Biochemist: Which surface does this antibody Fv cover on its target, the BAG domain of bovine BAG family molecular chaperone regulator 5?

Target: SILKIEKVLKRMREIKTELLQAQNPPELYLSAKTELQGLIGQLDEVSLEKNPCIREARRRAVIEVQTLITYIDLKE

Starting antibody: VH: QVQLVQSGAEVKKPGASVKVSCKASGYTFTNYWINWVRQAPRQGLEWMGMISVNRGSTRYAQKFKDRVTMTRDTSTSTVYMELSSLRSEDTAVYYCAREGDSPLLPLTFLYWGQGTLVTVSS VL: DIVMTQTPLSLSVTPGQPASISCRSSESLLNKYGLNLLYWYLHKPGQPPQLLIYLADFRASGVPDRFSGSGSGTDFTLKISRVEAEDVGVYYCMQVIRKQITFGGGTKVEIK

Predicted complex (target, then binder):
Amino acid sequence: SILKIEKVLKRMREIKTELLQAQNPPELYLSAKTELQGLIGQLDEVSLEKNPCIREARRRAVIEVQTLITYIDLKE
Amino acid sequence: QVQLVQSGAEVKKPGASVKVSCKASGYTFTNYWINWVRQAPRQGLEWMGMISVNRGSTRYAQKFKDRVTMTRDTSTSTVYMELSSLRSEDTAVYYCAREGDSPLLPLTFLYWGQGTLVTVSS
Amino acid sequence: DIVMTQTPLSLSVTPGQPASISCRSSESLLNKYGLNLLYWYLHKPGQPPQLLIYLADFRASGVPDRFSGSGSGTDFTLKISRVEAEDVGVYYCMQVIRKQITFGGGTKVEIK
């Protein structure tokens, strides 16, 4: 469960880096948002196992992904 | 380290224009938008607009839409804000600000220039 | 335009005592993902503004834990659990919900 959350965050950070290295071109925004929405879906499927640390890690990961999507929406 | 260095203080008469520069260093200039915020004496902070350094596109606050122009020169890593038809109410310190280490901090103002005093008096 | 109203306009606080600042917006600042696009800045004389709180309740890096933000939708609060001398300045809330940015009118915090 923690490994699944970390895998999602790694991919989210890769998408962020790709956008910055491409100098935030608008033509990449739709594909980036589509993939980021998929990452939220993966986080929604993570088992919490009655573990408060996993619950908090998932909550923060969702916020980070949502914040990146919000950033893209505001820059379109 | 990120730095934003602005042009020096200006004194203008009503009806004139002023163009303030903001030279950026310490990061990849085209990756971030630059915002302009001003503060008149005894007043609060007031957002004027922003520019996409990459594309040159702009968004202006409605109050300034008809009088402000923001441009950039990527060869000198410099952004400009020009305010026309100046009035005494435009006397203020003008700041450029870069967004935070996007994208986790959307439209935050993390790095600021030192400010440029523009005085409009007859 | 979204109007941001701060109260009080000024506070005079005995060192070590708490302070509370209110910010109300004319429209909800909650976006479609459930994030409150509300930010708090401190502007000390002679310095540029400093980000304190982002997304209503997250502290920016390096900000002491005596600062906390709360609220949702249209009503937001910044609290300082124990005011220190370095906390003096003008506090501003700021919103970014519709690609337009507006600040509240500011709250001046002074030490008695």

Structural biologist: It covers a mostly helical face, an adjoining loop and the C-terminal tip. All structures and binding outcomes here are predicted, not measured. Numbering runs sequentially along each chain, and residues without a heavy-chain or light-chain label are the target's.

Biochemist: Heavy-chain arginine 55 to phenylalanine comes with arginine 59 to isoleucine. The former arginine touches Pro26, and the latter hydrogen-bonds to the Leu74 and Glu76 backbones. What does this do to binding?

Structural biologist: Predicted binding is essentially unchanged, so the start remains our best design, the incumbent. The ring covers Gln23 through Pro26, but isoleucine loses the backbone bonds, perhaps offsetting that packing.

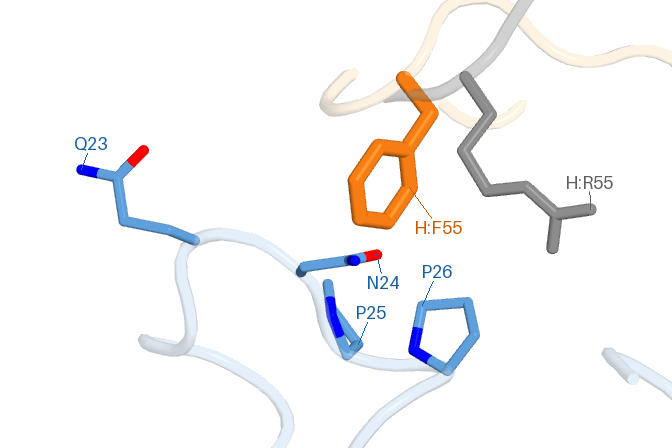
Heavy-chain arginine 55 to phenylalanine beside Gln23 through Pro26, with the old side chain gray, the new orange and target residues blue. Dashes in these pictures mark polar contacts in a single prediction; the text counts only contacts that most of the models share.

Biochemist: Does binding rise with heavy-chain asparagine 31 to tyrosine and leucine 104 to histidine? Asparagine contacts Leu20 and Asn24, and leucine meets Glu64.

Structural biologist: Yes, slightly, in the prediction, making this the incumbent. Tyrosine keeps Leu20 but loses a backbone bond to Asn24, histidine hydrogen-bonds to Glu64, and neighbors gain packing against Tyr71. A snugger fit may help, though neither replacement can be credited alone.

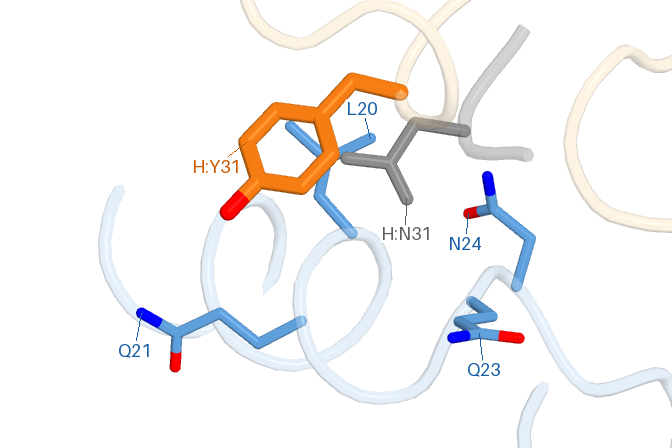
Heavy-chain asparagine 31 to tyrosine near Leu20 and Asn24.

Biochemist: Is heavy-chain arginine 55 to tyrosine with leucine 110 to alanine stronger or weaker? Arginine touches Pro26, while leucine has no lasting target contact.

Structural biologist: Neither; it is predicted on par with the incumbent. Tyrosine lies along Asn24 through Pro26 and hydrogen-bonds to the loop backbone, but packing lost elsewhere, against Ile63, Thr67 and Tyr71, may cancel any benefit.

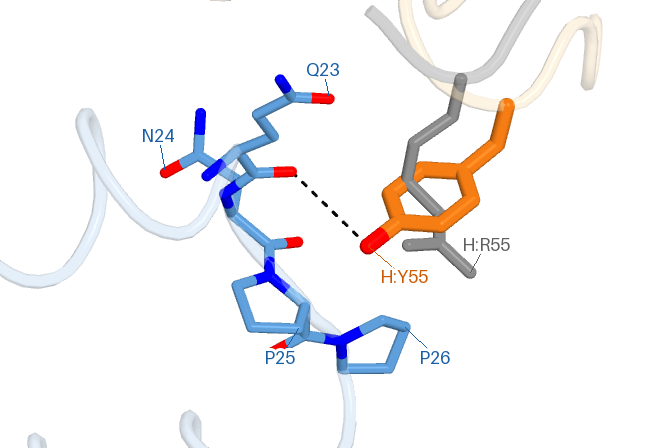
Heavy-chain arginine 55 to tyrosine beside Gln23 through Pro26.

Biochemist: Now heavy-chain arginine 55 to tyrosine accompanies proline 106 to leucine. Arginine meets Pro26, and the replaced proline rests against Thr67 and Tyr71. Tighter or looser?

Structural biologist: Tighter, by prediction, and both replacements carry forward. Tyrosine covers Gln23 through Pro26, while leucine bridges Lys16 and Tyr71. Since tyrosine brings no gain in its previous pairing, I suspect that removing proline lets CDR-H3, the third heavy-chain binding loop, settle better.

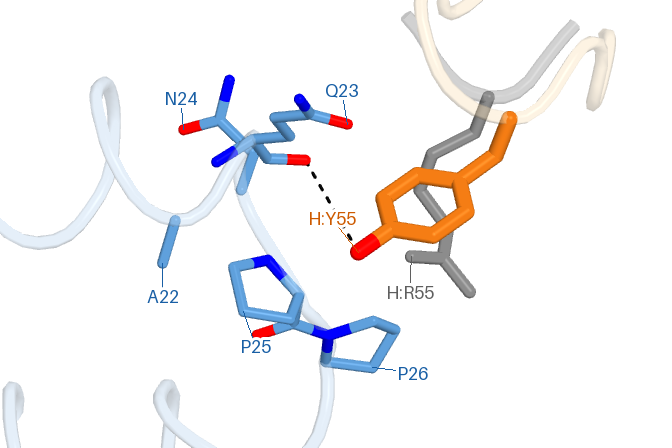
Heavy-chain arginine 55 to tyrosine beside Ala22 through Pro26.

Biochemist: What is the impact of heavy-chain tyrosine 31 to aspartate and histidine 104 to leucine? Tyrosine touches Leu20 and Gln21, and histidine touches Glu64.

Structural biologist: Negligible, the prediction suggests, so the incumbent stays. Aspartate retains only Leu20, while leucine spreads across Arg60, Ile63 and Glu64, possibly an even trade.

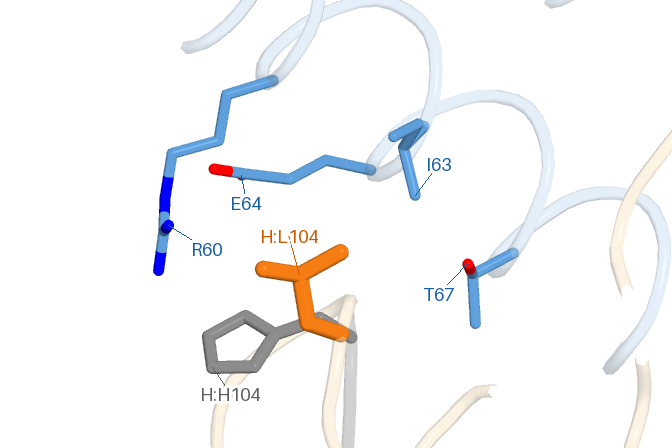
Heavy-chain histidine 104 to leucine near Arg60, Ile63 and Glu64.

Biochemist: What happens with heavy-chain tyrosine 55 to arginine and serine 102 to threonine? Tyrosine covers Gln23 through Pro26, and serine grazes Lys16.

Structural biologist: Modelled binding holds level, and neither is kept. Arginine only skims the loop, and threonine still just grazes Lys16. The ring's broad contact appears dispensable, which again points to heavy-chain position 106 for the earlier gain.

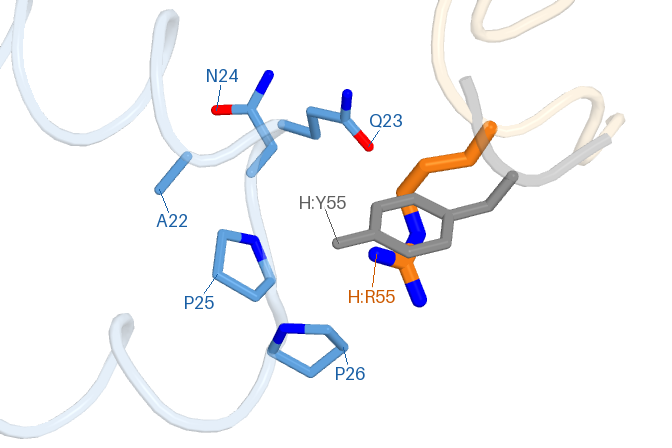
Heavy-chain tyrosine 55 to arginine beside Ala22 through Pro26.

Biochemist: Does binding rise after heavy-chain proline 103 to valine and histidine 104 to leucine? Proline sits against Met12 and Lys16, histidine against Glu64.

Structural biologist: Yes, predicted binding rises, and this becomes the incumbent. Valine nestles among Met12, Glu64, Thr67 and Leu68, while leucine covers Ile63 and Glu64. A branched nonpolar side chain plausibly suits that largely hydrophobic patch between helices, although valine is not tested alone.

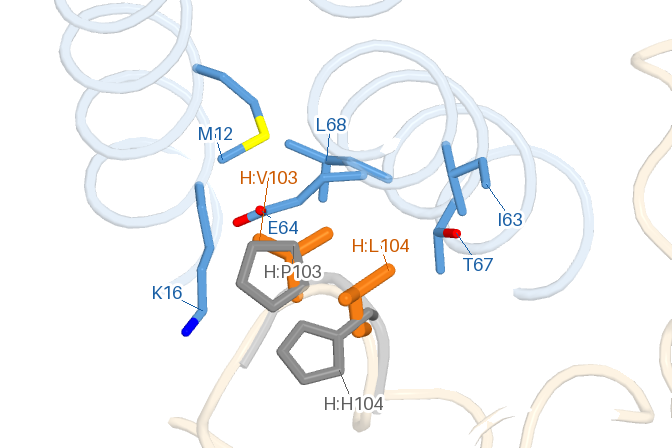
Heavy-chain proline 103 to valine and histidine 104 to leucine near Met12, Ile63, Glu64, Thr67 and Leu68.

Biochemist: Take heavy-chain tyrosine 31 to arginine and tyrosine 55 to arginine. The first ring contacts Leu20 and Gln21, the second Asn24 through Pro26. Stronger or weaker?

Structural biologist: Neither, as modelled, so the incumbent stands. The first arginine keeps the packing but loses a hydrogen bond to Gln21; the second bonds to Asn24 and touches Pro26. Their long side chains may substitute for the rings.

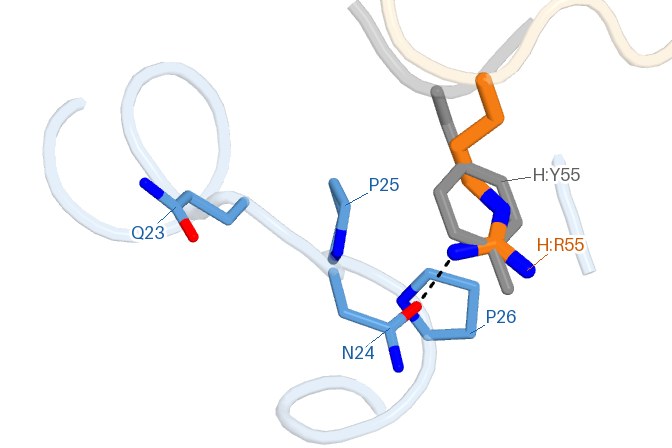
Heavy-chain tyrosine 55 to arginine beside Gln23 through Pro26.

Biochemist: Is binding tighter or looser with heavy-chain tyrosine 31 to aspartate and light-chain valine 96 to aspartate? Tyrosine meets Leu20 and Gln21, and valine brushes Leu74.

Structural biologist: Expected affinity roughly matches the incumbent, which stays. Heavy-chain Asp31 keeps only Leu20, and light-chain Asp96 hardly reaches Leu74. Both sites may be peripheral enough to tolerate charge.

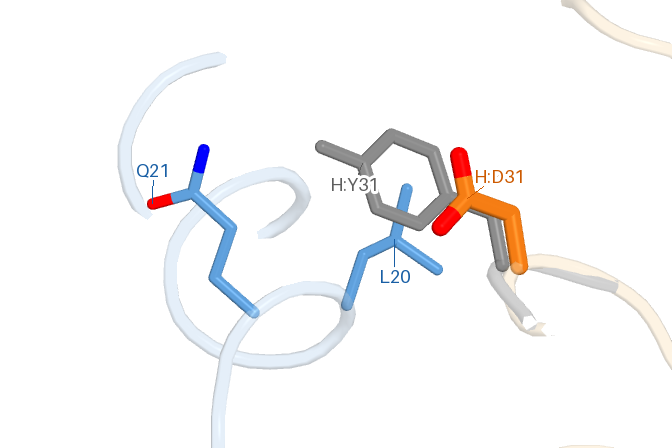
Heavy-chain tyrosine 31 to aspartate near Leu20 and Gln21.

Biochemist: How would you describe the impact of heavy-chain tyrosine 32 to phenylalanine and light-chain arginine 98 to threonine? Tyrosine leans on Leu20, and arginine grazes Leu74.

Structural biologist: Most likely negligible, by prediction, and neither carries forward. Phenylalanine has no steady hold on the target and threonine remains marginal, suggesting this Leu20 contact contributes little.

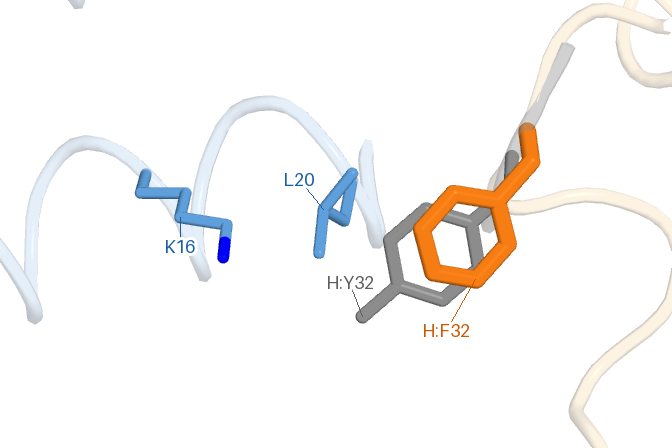
Heavy-chain tyrosine 32 to phenylalanine near Lys16 and Leu20.

Biochemist: Explain what heavy-chain tyrosine 31 to aspartate does alongside leucine 106 to serine. Tyrosine contacts Leu20 and Gln21, and leucine spans Lys16 and Tyr71.

Structural biologist: The pair probably impairs predicted binding, so the incumbent remains. Aspartate keeps only Leu20, serine keeps only Tyr71, and the light chain lets go of Ile63. Shrinking both side chains may sacrifice too much packing, despite new hydrogen bonds elsewhere.

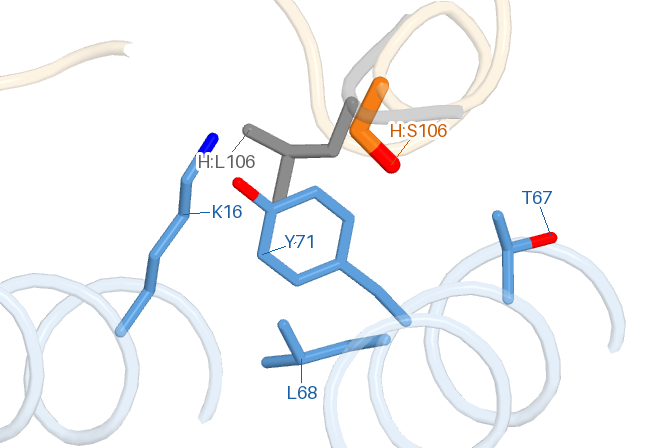
Heavy-chain leucine 106 to serine near Lys16 and Tyr71.

Biochemist: Does binding rise if heavy-chain leucine 106 to serine instead accompanies light-chain glutamine 100 to isoleucine? Leucine spans Lys16 and Tyr71; glutamine makes no consistent contact.

Structural biologist: No, computed binding stays flat, leaving the incumbent in place. Serine again keeps only Tyr71, and isoleucine does not engage the target. Leucine's bulk thus seems inessential, consistent with proline removal being what matters.

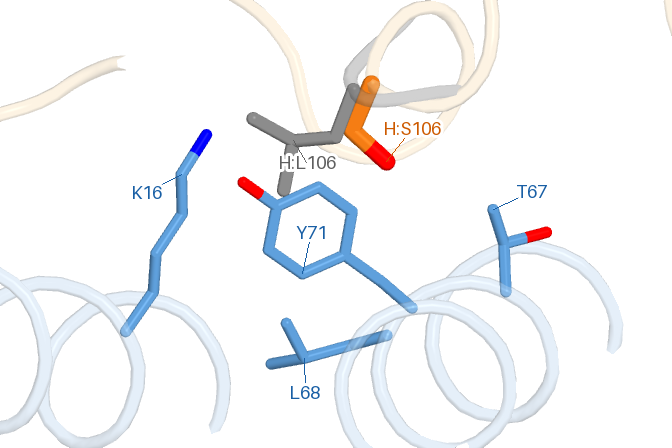
Heavy-chain leucine 106 to serine near Lys16, Thr67, Leu68 and Tyr71.

Biochemist: Consider light-chain lysine 32 to asparagine and lysine 99 to methionine. The first lysine skims Asp73; the second touches Leu74 and bonds to the Glu76 backbone. Stronger or weaker?

Structural biologist: About equal in the prediction, so neither is adopted. Asparagine makes no stable contact, and methionine keeps Leu74 without the Glu76 bond, which therefore looks expendable.

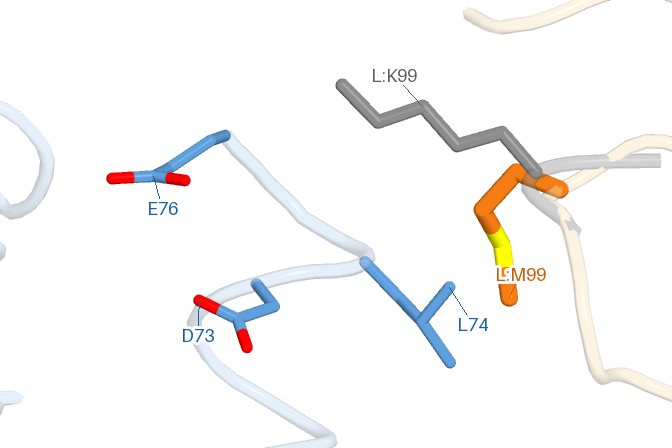
Light-chain lysine 99 to methionine near Asp73, Leu74 and Glu76.

Biochemist: Tighter or looser with heavy-chain asparagine 54 to phenylalanine and light-chain isoleucine 97 to tyrosine? Asparagine hydrogen-bonds to the Ala22 backbone, and isoleucine brushes Leu74.

Structural biologist: Probably looser, as modelled, and the incumbent stays. Phenylalanine lies against Ala22 and Gln23 without that bond, neighboring contacts rearrange, and tyrosine scarcely meets Leu74. The target's loop may prefer a small polar partner, but either replacement could be responsible.

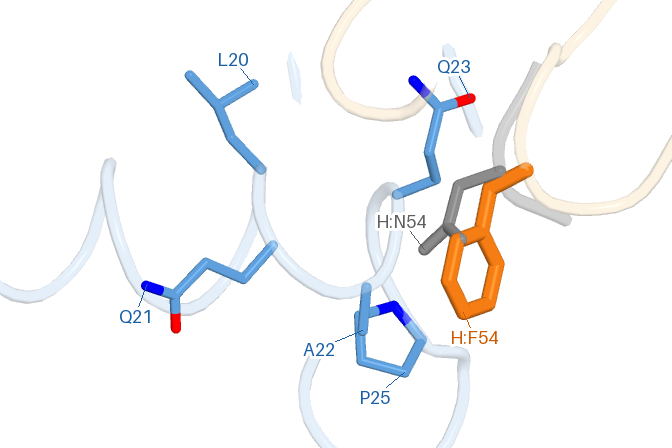
Heavy-chain asparagine 54 to phenylalanine near Ala22, Gln23 and Pro25.

Biochemist: What impact do heavy-chain tyrosine 55 to valine and glutamate 99 to isoleucine have? Tyrosine covers Asn24 through Pro26; glutamate hydrogen-bonds to Tyr71 and forms a salt bridge with Lys75.

Structural biologist: Little is predicted, so the incumbent holds. Valine merely grazes Gln23, and isoleucine touches Tyr71 without the polar interactions. New packing, including heavy-chain Met50 against Lys75, may compensate.

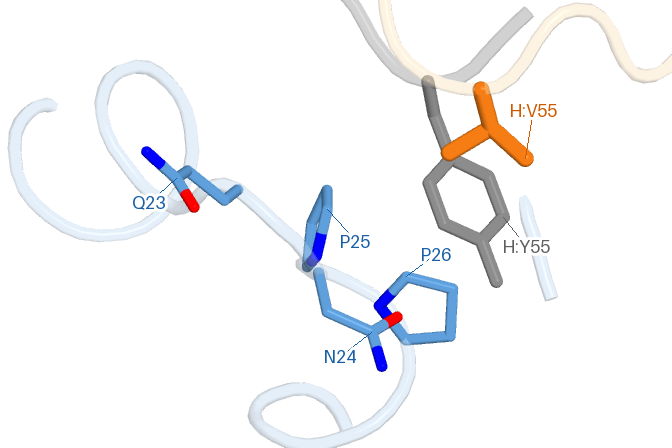
Heavy-chain tyrosine 55 to valine beside Gln23 through Pro26.

Biochemist: What do heavy-chain tyrosine 32 to aspartate and light-chain tyrosine 33 to phenylalanine do? The first tyrosine touches Leu20, the second Gln66 and Ile69.

Structural biologist: They leave predicted binding about the same and are not kept. Aspartate loses Leu20, while phenylalanine retains the Gln66 and Ile69 packing without a backbone bond to Gln66. The ring alone may suffice there.

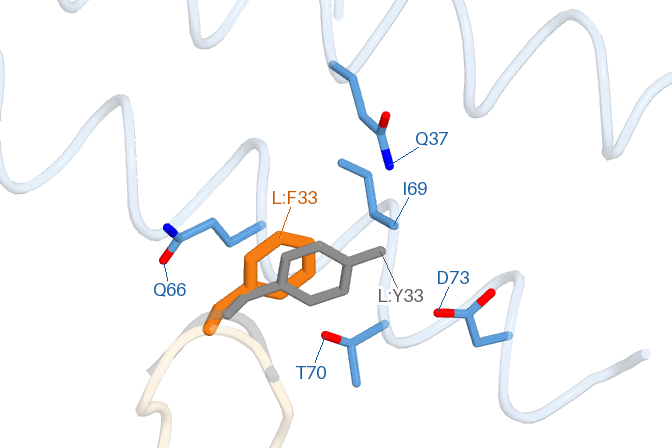
Light-chain tyrosine 33 to phenylalanine near Gln66, Ile69 and Asp73.

Biochemist: Which design comes out best overall?

Structural biologist: The one carrying heavy-chain Tyr31, Tyr55, Val103 and Leu106, with heavy-chain Leu104 restored. It is predicted to bind far better than the start.

Its sequence: VH: QVQLVQSGAEVKKPGASVKVSCKASGYTFTYYWINWVRQAPRQGLEWMGMISVNYGSTRYAQKFKDRVTMTRDTSTSTVYMELSSLRSEDTAVYYCAREGDSVLLLLTFLYWGQGTLVTVSS VL: DIVMTQTPLSLSVTPGQPASISCRSSESLLNKYGLNLLYWYLHKPGQPPQLLIYLADFRASGVPDRFSGSGSGTDFTLKISRVEAEDVGVYYCMQVIRKQITFGGGTKVEIK

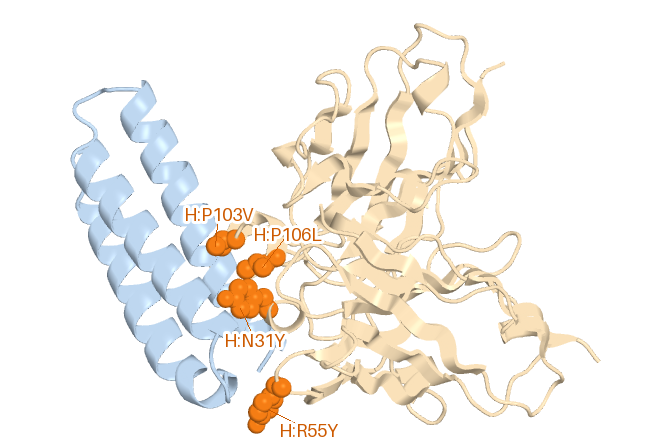
The final complex, with the target pale blue, the antibody pale orange and side chains differing from the start as orange spheres.

Biochemist: So what does this target want from a binder?

Structural biologist: The predictions favor a nonpolar CDR-H3 against the helices: heavy-chain Val103 by Met12 and Leu68, heavy-chain Leu104 by Ile63, and heavy-chain Leu106 and Leu107 around Tyr71. Both clear gains include replacing a proline there, always alongside another replacement.

Around that core, the best design keeps heavy-chain Trp33 against Lys75, heavy-chain Arg59 bonding to the C-terminal backbone, and an aromatic ring at light-chain position 33. Light-chain Leu35, Leu37 and Phe58 add nonpolar packing, though alternatives are untested. Heavy-chain positions 31 and 55 accept varied side chains, and extra contact with the target's loop offers little evident benefit.

The predictions tentatively discourage shrinking heavy-chain positions 31 and 106 to polar residues together, or pairing bulky aromatics at heavy-chain position 54 and light-chain position 97.